The target was the archaeal ribonuclease VapC, with the sequence: MSSSVRFLDSNVLVYAVVKPKKNVDERLAKIKERAREILRRIDRGEERVVTTVVHVSEIANVIESLANLTKAIEVVESVLNSESVTVLDVTKEDYIEATLVARERGVSVNDALAYVVMMRLGIREIYTFDERHFTSLGVKIV

The starting binder was a nanobody, numbered here sequentially along its chain: DVQLVESGGGLVQPGGSLRLSCAASESDIFLDNIAWYRQGPGEQRELVAVIFFLGNINYADSVKGRFTISRDNAKNMVYLLMSNLRPEDTAVYYCNRYRSTPWGQGTQVTVSS

The predicted pose of the binder on its target:
Amino acid sequence: MSSSVRFLDSNVLVYAVVKPKKNVDERLAKIKERAREILRRIDRGEERVVTTVVHVSEIANVIESLANLTKAIEVVESVLNSESVTVLDVTKEDYIEATLVARERGVSVNDALAYVVMMRLGIREIYTFDERHFTSLGVKIV
Amino acid sequence: DVQLVESGGGLVQPGGSLRLSCAASESDIFLDNIAWYRQGPGEQRELVAVIFFLGNINYADSVKGRFTISRDNAKNMVYLLMSNLRPEDTAVYYCNRYRSTPWGQGTQVTVSS
Repeated sequence: MSSSVRFLDSNVLVYAVVKPKKNVDERLAKIKERAREILRRIDRGEERVVTTVVHVSEIANVIESLANLTKAIEVVESVLNSESVTVLDVTKEDYIEATLVARERGVSVNDALAYVVMMRLGIREIYTFDERHFTSLGVKIV
Repeated sequence: DVQLVESGGGLVQPGGSLRLSCAASESDIFLDNIAWYRQGPGEQRELVAVIFFLGNINYADSVKGRFTISRDNAKNMVYLLMSNLRPEDTAVYYCNRYRSTPWGQGTQVTVSS
């Protein structure tokens, strides 16, 4: 079993799943295709990834807002049932640590939480399209 | 606005095999939870198999080990490979998004000597 595990940020699923309301420019089209490529590897069991229950909650909220409730439930069910996605619990203590990192580094609390979890588990690579926040955290965006 | 169209039904002898197809017109089908259902004469529609986005698959107990659901993302297709068919598998088969409406016309599978 490969030890090369990556963190999966919420926006990968959001970009892959949410249909644009109007024509997409070339940049957005490339982002969506990259997101789908990542998810195809996970779907086929070719790659295993880690995320947290907080990031799943973010997926649910954002997809419900940008698409609809039914789609949000379907995506969350799929993530929670996938053998290729490990969804970690998050404690209050984890989230407190994340707030400290968020304040220090000027990133969102959930991005800081991803960092906290990554460092704890020795994960150095993340699937995300939030280049600004994760570059400032010093992890490799793949 | 996404249409799912079933095909591949027919007449087959007991013990035979048949592959049903579910074609999506305008979606990336791998992002959807797609299910096959069936309705036999005078019976309620029942779930046969579902393939979830990100790879999880569930089967009804009555078809486990005999039926295989699969997805071809390049062709935007979901398949139901039915093996070791029995007369009780005779039904109209439907594909749809899991727990969704409305239903297509379905494809008839008849297992008979």

All structures and effects on binding described below were predicted by a model, and none was measured in a laboratory.

## Tyr98Trp

Tyr98, in the binder's CDR3, only grazed target Glu74 and was replaced with tryptophan. In silico, the mutant performed about as well as the starting design, which remained the current lead. The larger ring brushed target Glu74 and Glu77, apparently too lightly for its extra surface to matter.

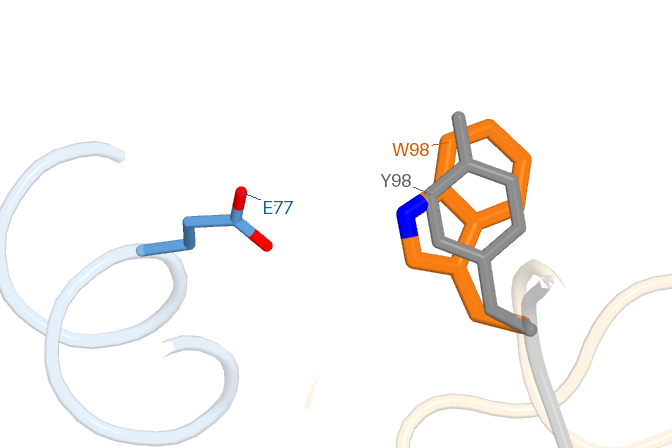
Tyr98Trp beside target Glu77, with the old side chain in gray, the new one in orange and the target in blue. Each close-up shows one of several predicted models, with close polar atoms joined by dashes; the text follows the consensus of the predictions, so the two can differ.

## Tyr98Glu

The same tyrosine, at the fringe of target Glu74, was changed to glutamate. This mutant also ran level with the current lead and was set aside. Glu98 lay near the like charge of target Glu77, and binder Phe53 lost its packing against target Val17 and Leu39. Tolerance of both a larger ring and an acid suggested that position 98 contributed little.

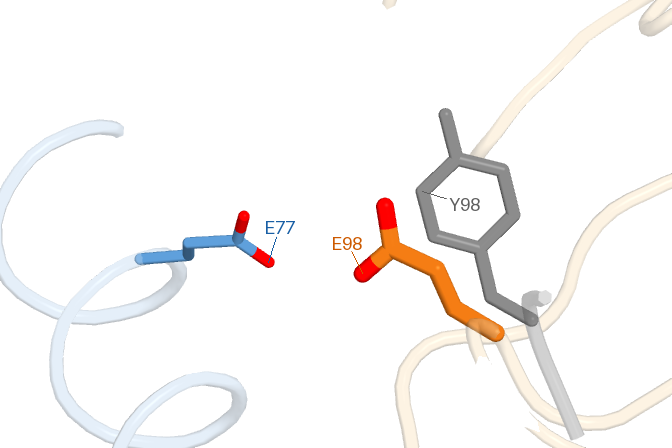
Tyr98Glu beside target Glu77.

## Asp32Tyr

Asp32 in CDR1, which formed a salt bridge with target Lys71, became tyrosine. The mutant outperformed the starting design in silico and became the current lead.

Tyr32 itself only skimmed target Lys19 and Lys71, but contacts appeared elsewhere. Binder Glu26 paired with target Lys19, while binder Asn33 and Asn56 hydrogen-bonded to the target backbone at Glu74 and Asn81, respectively. The benefit may have come from the loops settling differently. A salt bridge can be worth less than it looks, because both charges must shed water to form it.

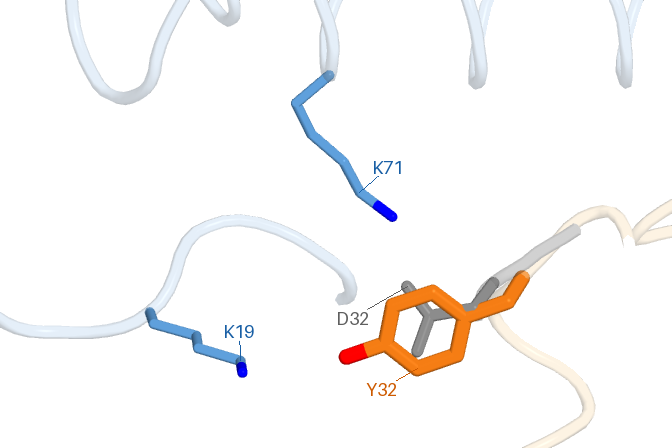
Asp32Tyr with target Lys19 and Lys71.

## Ile34Leu

Ile34 in CDR1 had no lasting contact with the target and was exchanged for its isomer, leucine. Predicted performance was essentially unchanged, and isoleucine stayed. Leu34 did not engage the target either, which probably explains the tolerance, although binder Asp28 now lay near the like charge of target Glu33.

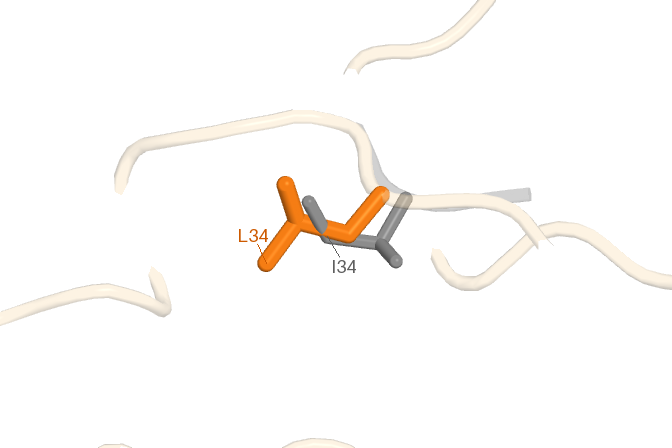
Ile34Leu, with no target residue near enough to be drawn.

## Phe52Asp

Aspartate was substituted for Phe52, a CDR2 residue that rested against target Asn81. The mutant underperformed the current lead by a wide margin in silico. The model could not place it reliably on the target, so no new contacts could be read. Plausibly, it suffered from losing a broad packing surface and from bringing an acid near target Glu77.

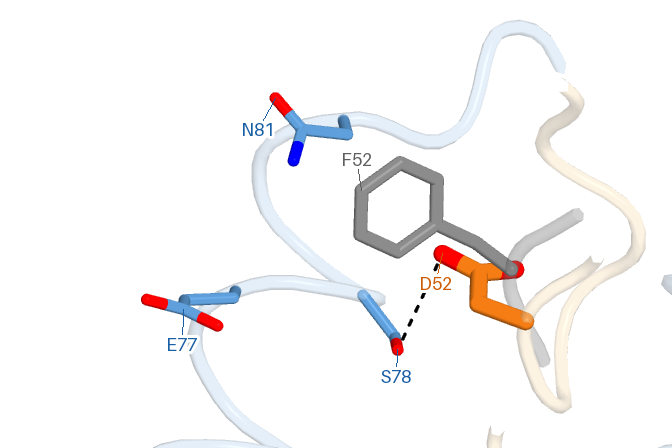
Phe52Asp with target Glu77, Ser78 and Asn81.

## Gly55Ala

Gly55 in CDR2, whose backbone hydrogen-bonded to target Asp43, was changed to alanine. In silico the mutant underperformed, and glycine was retained. Ala55 kept the bond and added packing against Asp43, so the contacts did not explain the loss. One possibility is that a side chain here slightly strains the loop and a methyl group offers too little in return.

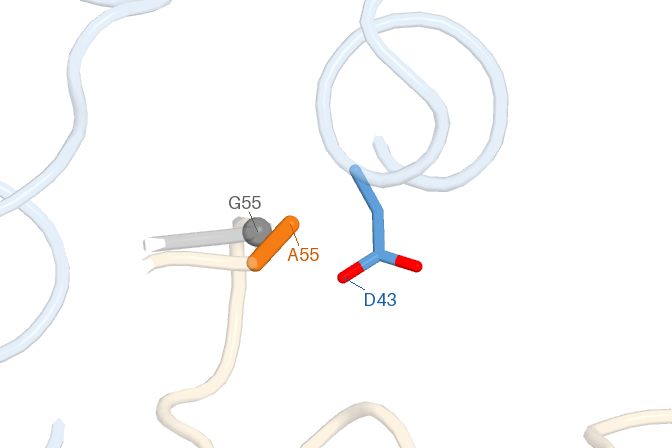
Gly55Ala beside target Asp43.

## Leu54Asn

Leu54 in CDR2 nestled against target Leu39, Ile42, Ser78 and Val79, and its backbone hydrogen-bonded to target Asp43 and Ser82. With asparagine in its place, the design severely underperformed the current lead in silico. No dependable binding arrangement emerged. Asparagine is close to leucine in size, so the likely problem was polarity: an amide would find few partners in this largely hydrophobic patch.

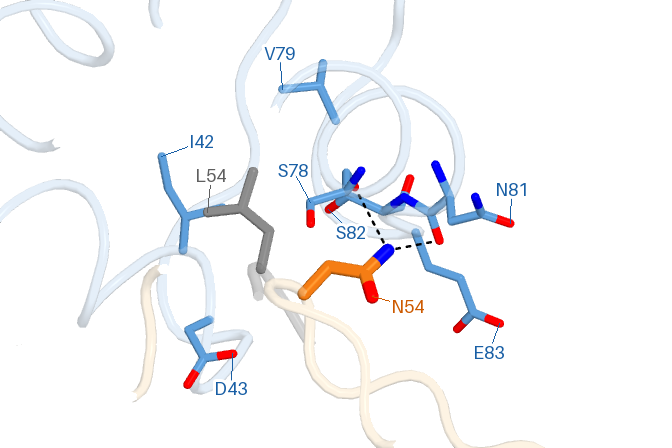
Leu54Asn among target Ile42, Asp43, Ser78, Val79, Asn81, Ser82 and Glu83.

## Phe53Met

Phe53 in CDR2, whose ring lay against target Leu13, Val17, Leu39 and Ser78, was replaced with methionine. This mutant outperformed the current lead in silico and succeeded it, carrying Asp32Tyr along.

Met53 packed against target Val75 and Ser78. Around it, binder Tyr32 gained packing with target Glu74, and binder Phe52 with target Glu77 and Ser78. Hydrogen bonds were lost from binder Asn33 to target Ser78 and from the binder's Leu54 backbone to target Asp43. A flexible hydrophobic chain may have let its neighbours fit the target helix more closely than the rigid ring had allowed.

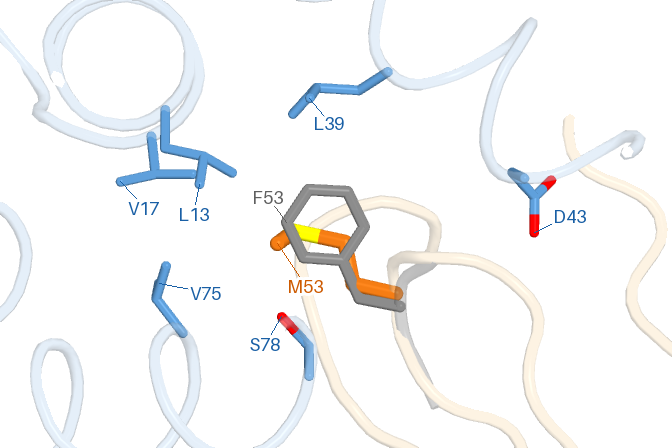
Phe53Met among target Leu13, Val17, Leu39, Asp43, Val75 and Ser78.

## Asn33Asp

Asn33 in CDR1 leaned on target Glu74 and hydrogen-bonded to its backbone. It was changed to aspartate, which has nearly the same shape. The result was a large underperformance in silico.

Asp33 still touched Glu74 and formed a hydrogen bond with target Ser78, but its charge sat close to both Glu74 and Glu77 of the target. Repulsion probably contributed, as did the loss of the side-chain amide, since a carboxylate cannot donate a hydrogen bond to a backbone carbonyl. Binder Phe30, Tyr32 and Phe52 also lost their packing against target Asp43, Glu74 and Glu77, respectively.

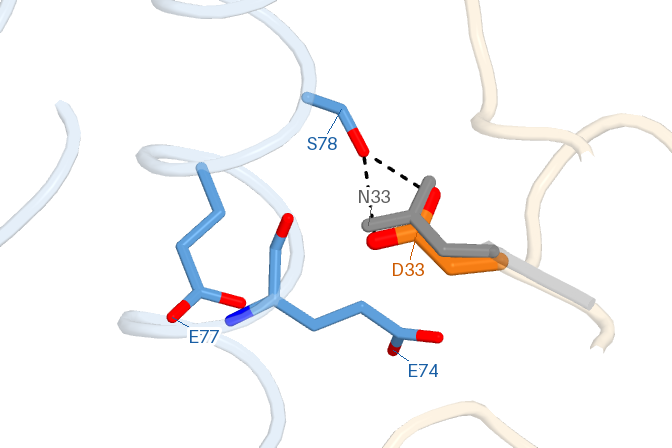
Asn33Asp with target Glu74, Glu77 and Ser78.

## Gly55Arg

Binder Gly55, still bonded through its backbone to target Asp43, was next changed to arginine. The mutant roughly matched the current lead in silico and was not adopted.

Arg55 preserved that bond, lay along target Asp43, Arg44 and Gly45, and hydrogen-bonded to the target backbone at Arg44 and Glu83. Meanwhile, binder Phe52 lost its packing against target Glu77 and Ser78. Unlike alanine, arginine may have gained just enough to repay the cost of replacing glycine.

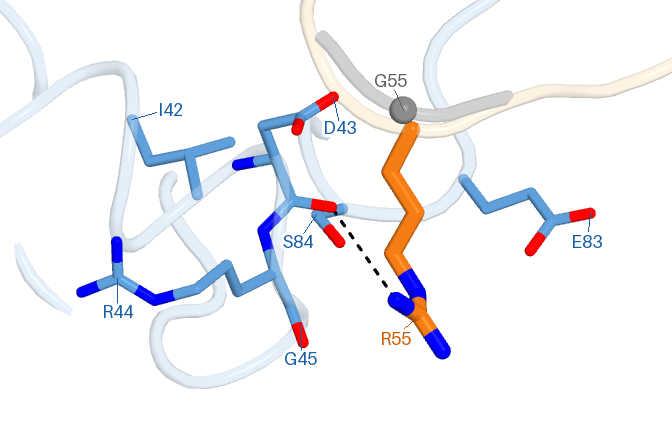
Gly55Arg among target Ile42, Asp43, Arg44, Gly45, Glu83 and Ser84.

## Tyr32Leu

Leucine replaced binder Tyr32, which by now rested on target Glu74. The prediction barely moved, so tyrosine was kept. Leu32 made only glancing contact with target Lys71 and Glu74. This suggested that the earlier gain at this position owed more to removing aspartate than to adding an aromatic ring.

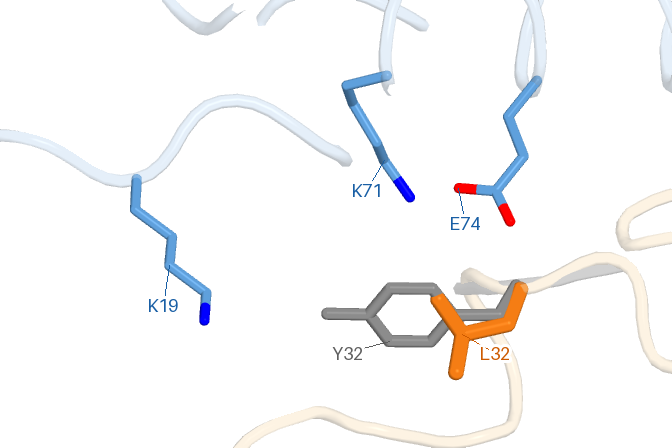
Tyr32Leu with target Lys19, Lys71 and Glu74.

## Arg99Gln

Arg99 in CDR3 formed a salt bridge with target Glu77 and was mutated to neutral glutamine. In silico the mutant was on a par with the current lead, which stayed in place. Gln99 scarcely reached Glu77, so the charge pair seemed dispensable, perhaps because water competed well for both partners.

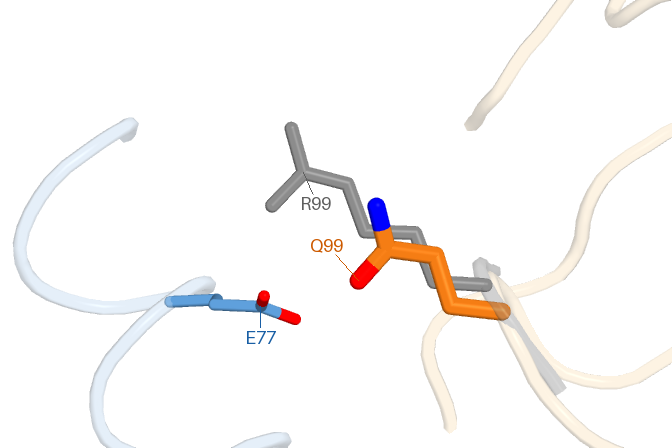
Arg99Gln beside target Glu77.

## Phe52Lys

Binder Phe52, now spread across target Glu77, Ser78 and Asn81, was changed to lysine. The mutant underperformed the current lead in silico.

Lys52 only brushed target Asp43, Ser78 and Asn81, and formed no salt bridge with Glu77. Binder Tyr32 and Asn33 lost their hold on target Glu74, although binder Asp28 gained a salt bridge with target Arg40. Since both an acid and a base had fared poorly here, the ring's packing was probably what mattered.

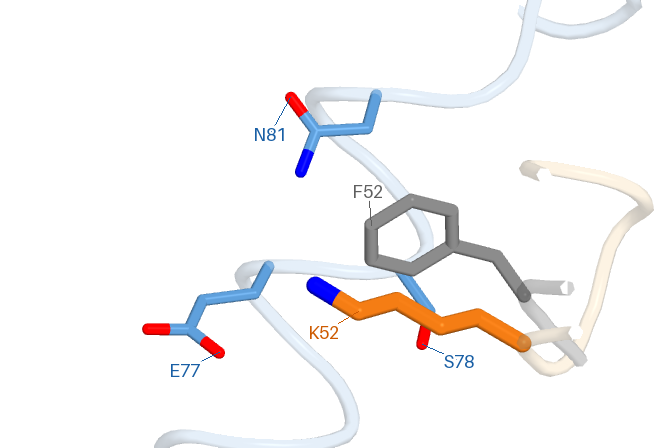
Phe52Lys with target Glu77, Ser78 and Asn81.

## Asn33His

Histidine was tried in place of binder Asn33, which packed against target Glu74 and bonded to its backbone. This mutant underperformed heavily in silico.

His33 kept both interactions and also touched target Ser78, so its own contacts did not account for the drop. As with aspartate, however, binder Phe30, Tyr32 and Phe52 each lost packing. The site may need asparagine's particular size and bonding geometry to keep the surrounding rings seated.

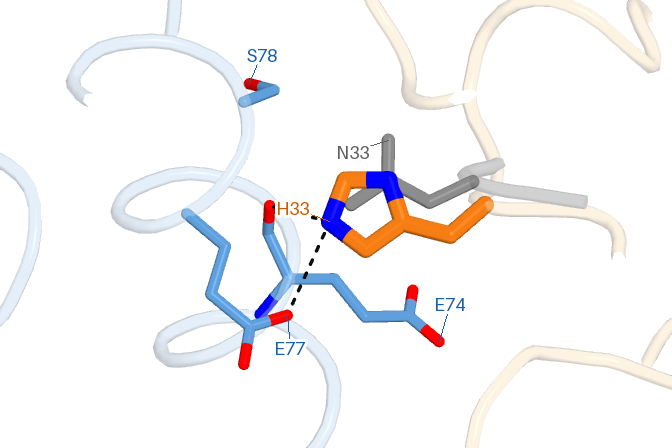
Asn33His with target Glu74, Glu77 and Ser78.

## Gly55Ala alongside Met53

Alanine again replaced binder Gly55, the backbone partner of target Asp43, this time in a design containing Met53. Once more it underperformed the current lead in silico. Ala55 kept the bond and packed against Asp43, and the binder's Leu54 backbone regained its own bond to that residue. The contacts again offered no explanation, leaving uncompensated loop strain as a possibility.

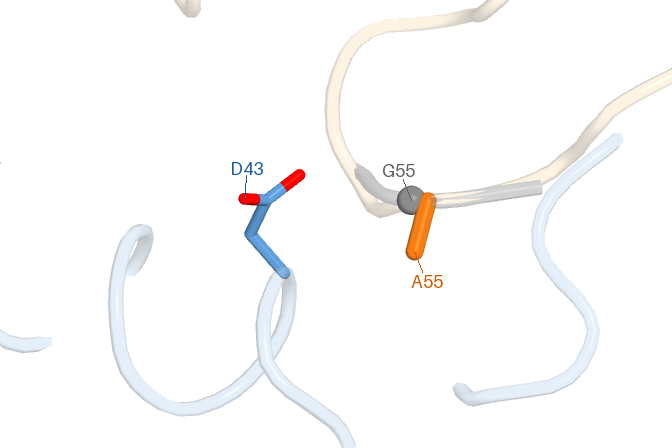
Gly55Ala next to target Asp43.

## Arg97Lys

Arg97 in CDR3, salt-bridged to target Glu74, was exchanged for lysine. In silico, the mutant underperformed. The salt bridge survived, but binder Tyr32 and Asn33 no longer packed against Glu74. Arginine's longer reach and flat guanidinium group may have held the glutamate where CDR1 could meet it.

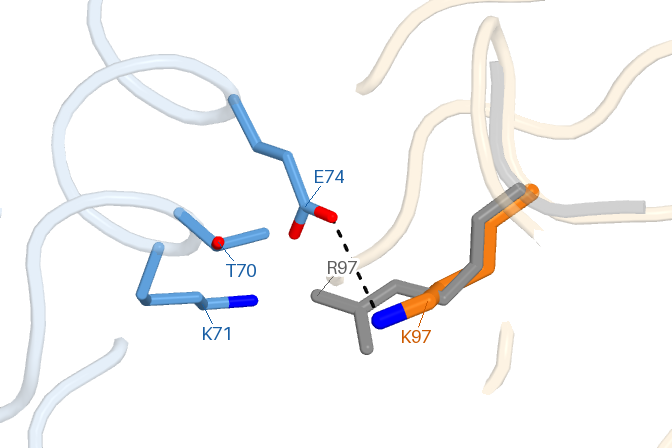
Arg97Lys with target Thr70, Lys71 and Glu74.

## Asn56Gly

Asn56 in CDR2 lay against target Asn81 and hydrogen-bonded to its backbone. Mutation to glycine removed the side chain. The mutant outperformed the current lead in silico and took over, with Tyr32 and Met53 retained.

Gly56 only grazed target Asn81 and Ser82, but binder Asn58 gained a hydrogen bond to Asn81. Glycine's backbone freedom may have relaxed the CDR2 turn and brought this other partner within reach.

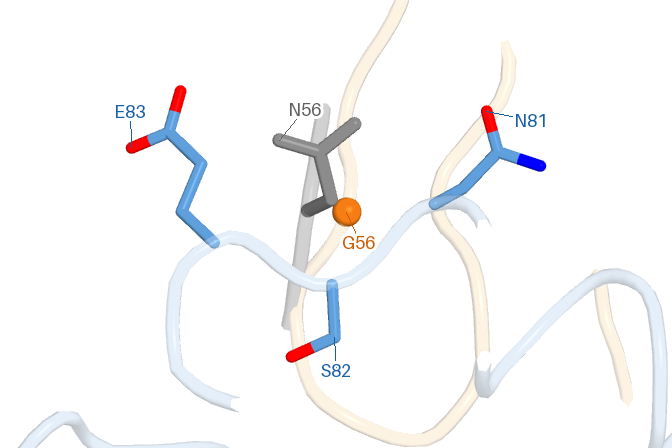
Asn56Gly with target Asn81, Ser82 and Glu83.

## Arg97Leu

Binder Arg97, paired with target Glu74 but also near the like charge of target Lys71, was replaced with leucine. The mutant underperformed the current lead in silico and was dropped.

Leu97 hardly touched Glu74, and binder Asn33 lost packing and a backbone hydrogen bond there. New contacts elsewhere, including those from binder Glu26 and Tyr32 to target Lys19, did not appear to compensate. As with lysine, disturbing the cluster around Glu74 was the likely cost.

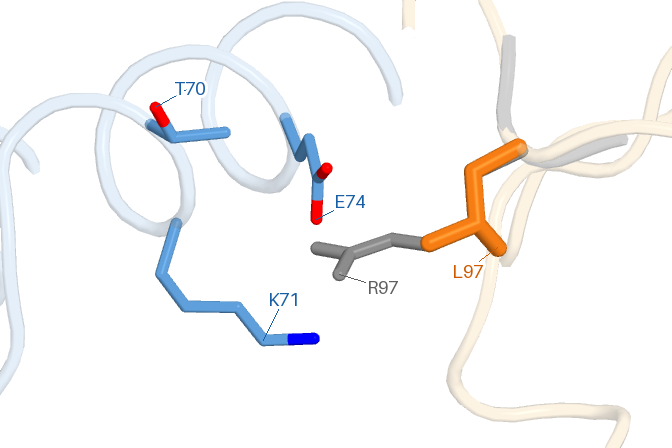
Arg97Leu with target Thr70, Lys71 and Glu74.

## The final design and what the predictions favor

The best design combined Asp32Tyr, Phe53Met and Asn56Gly. It far outperformed the starting nanobody in silico, and its interface was modelled with confidence.

Its sequence was: DVQLVESGGGLVQPGGSLRLSCAASESDIFLYNIAWYRQGPGEQRELVAVIFMLGGINYADSVKGRFTISRDNAKNMVYLLMSNLRPEDTAVYYCNRYRSTPWGQGTQVTVSS

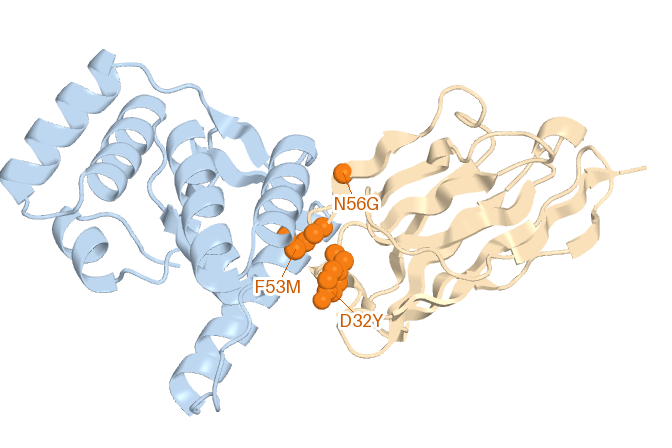
The whole final complex, with the target in pale blue, the binder in pale orange and the side chains that differ from the start as orange spheres.

Against VapC, the predictions favor a hydrophobic CDR2 core: an aromatic ring at 52 over target Glu77, Ser78 and Asn81, a flexible methionine at 53 against target Val17, Val75 and Ser78, and leucine at 54 against target Leu39, Ile42 and Val79. Glycines suit the adjoining turn at 55 and 56, although arginine was tolerated at 55. Around target Glu74, the preferred binder residues are asparagine at 33, arginine at 97 and an uncharged side chain such as tyrosine or leucine at 32.

The modelled interface also included salt bridges from binder Asp28 to target Arg36 and from framework Arg71 to target Asp43, with binder Phe30 against target Leu39, Arg40 and Asp43. These binder positions were never mutated, so their importance remained untested. Positions 34, 98 and 99 were indifferent to the mutations tried.

The predictions argue against a charge at binder position 52, a polar side chain at 54, alanine at 55, and even conservative replacements at 33 or 97.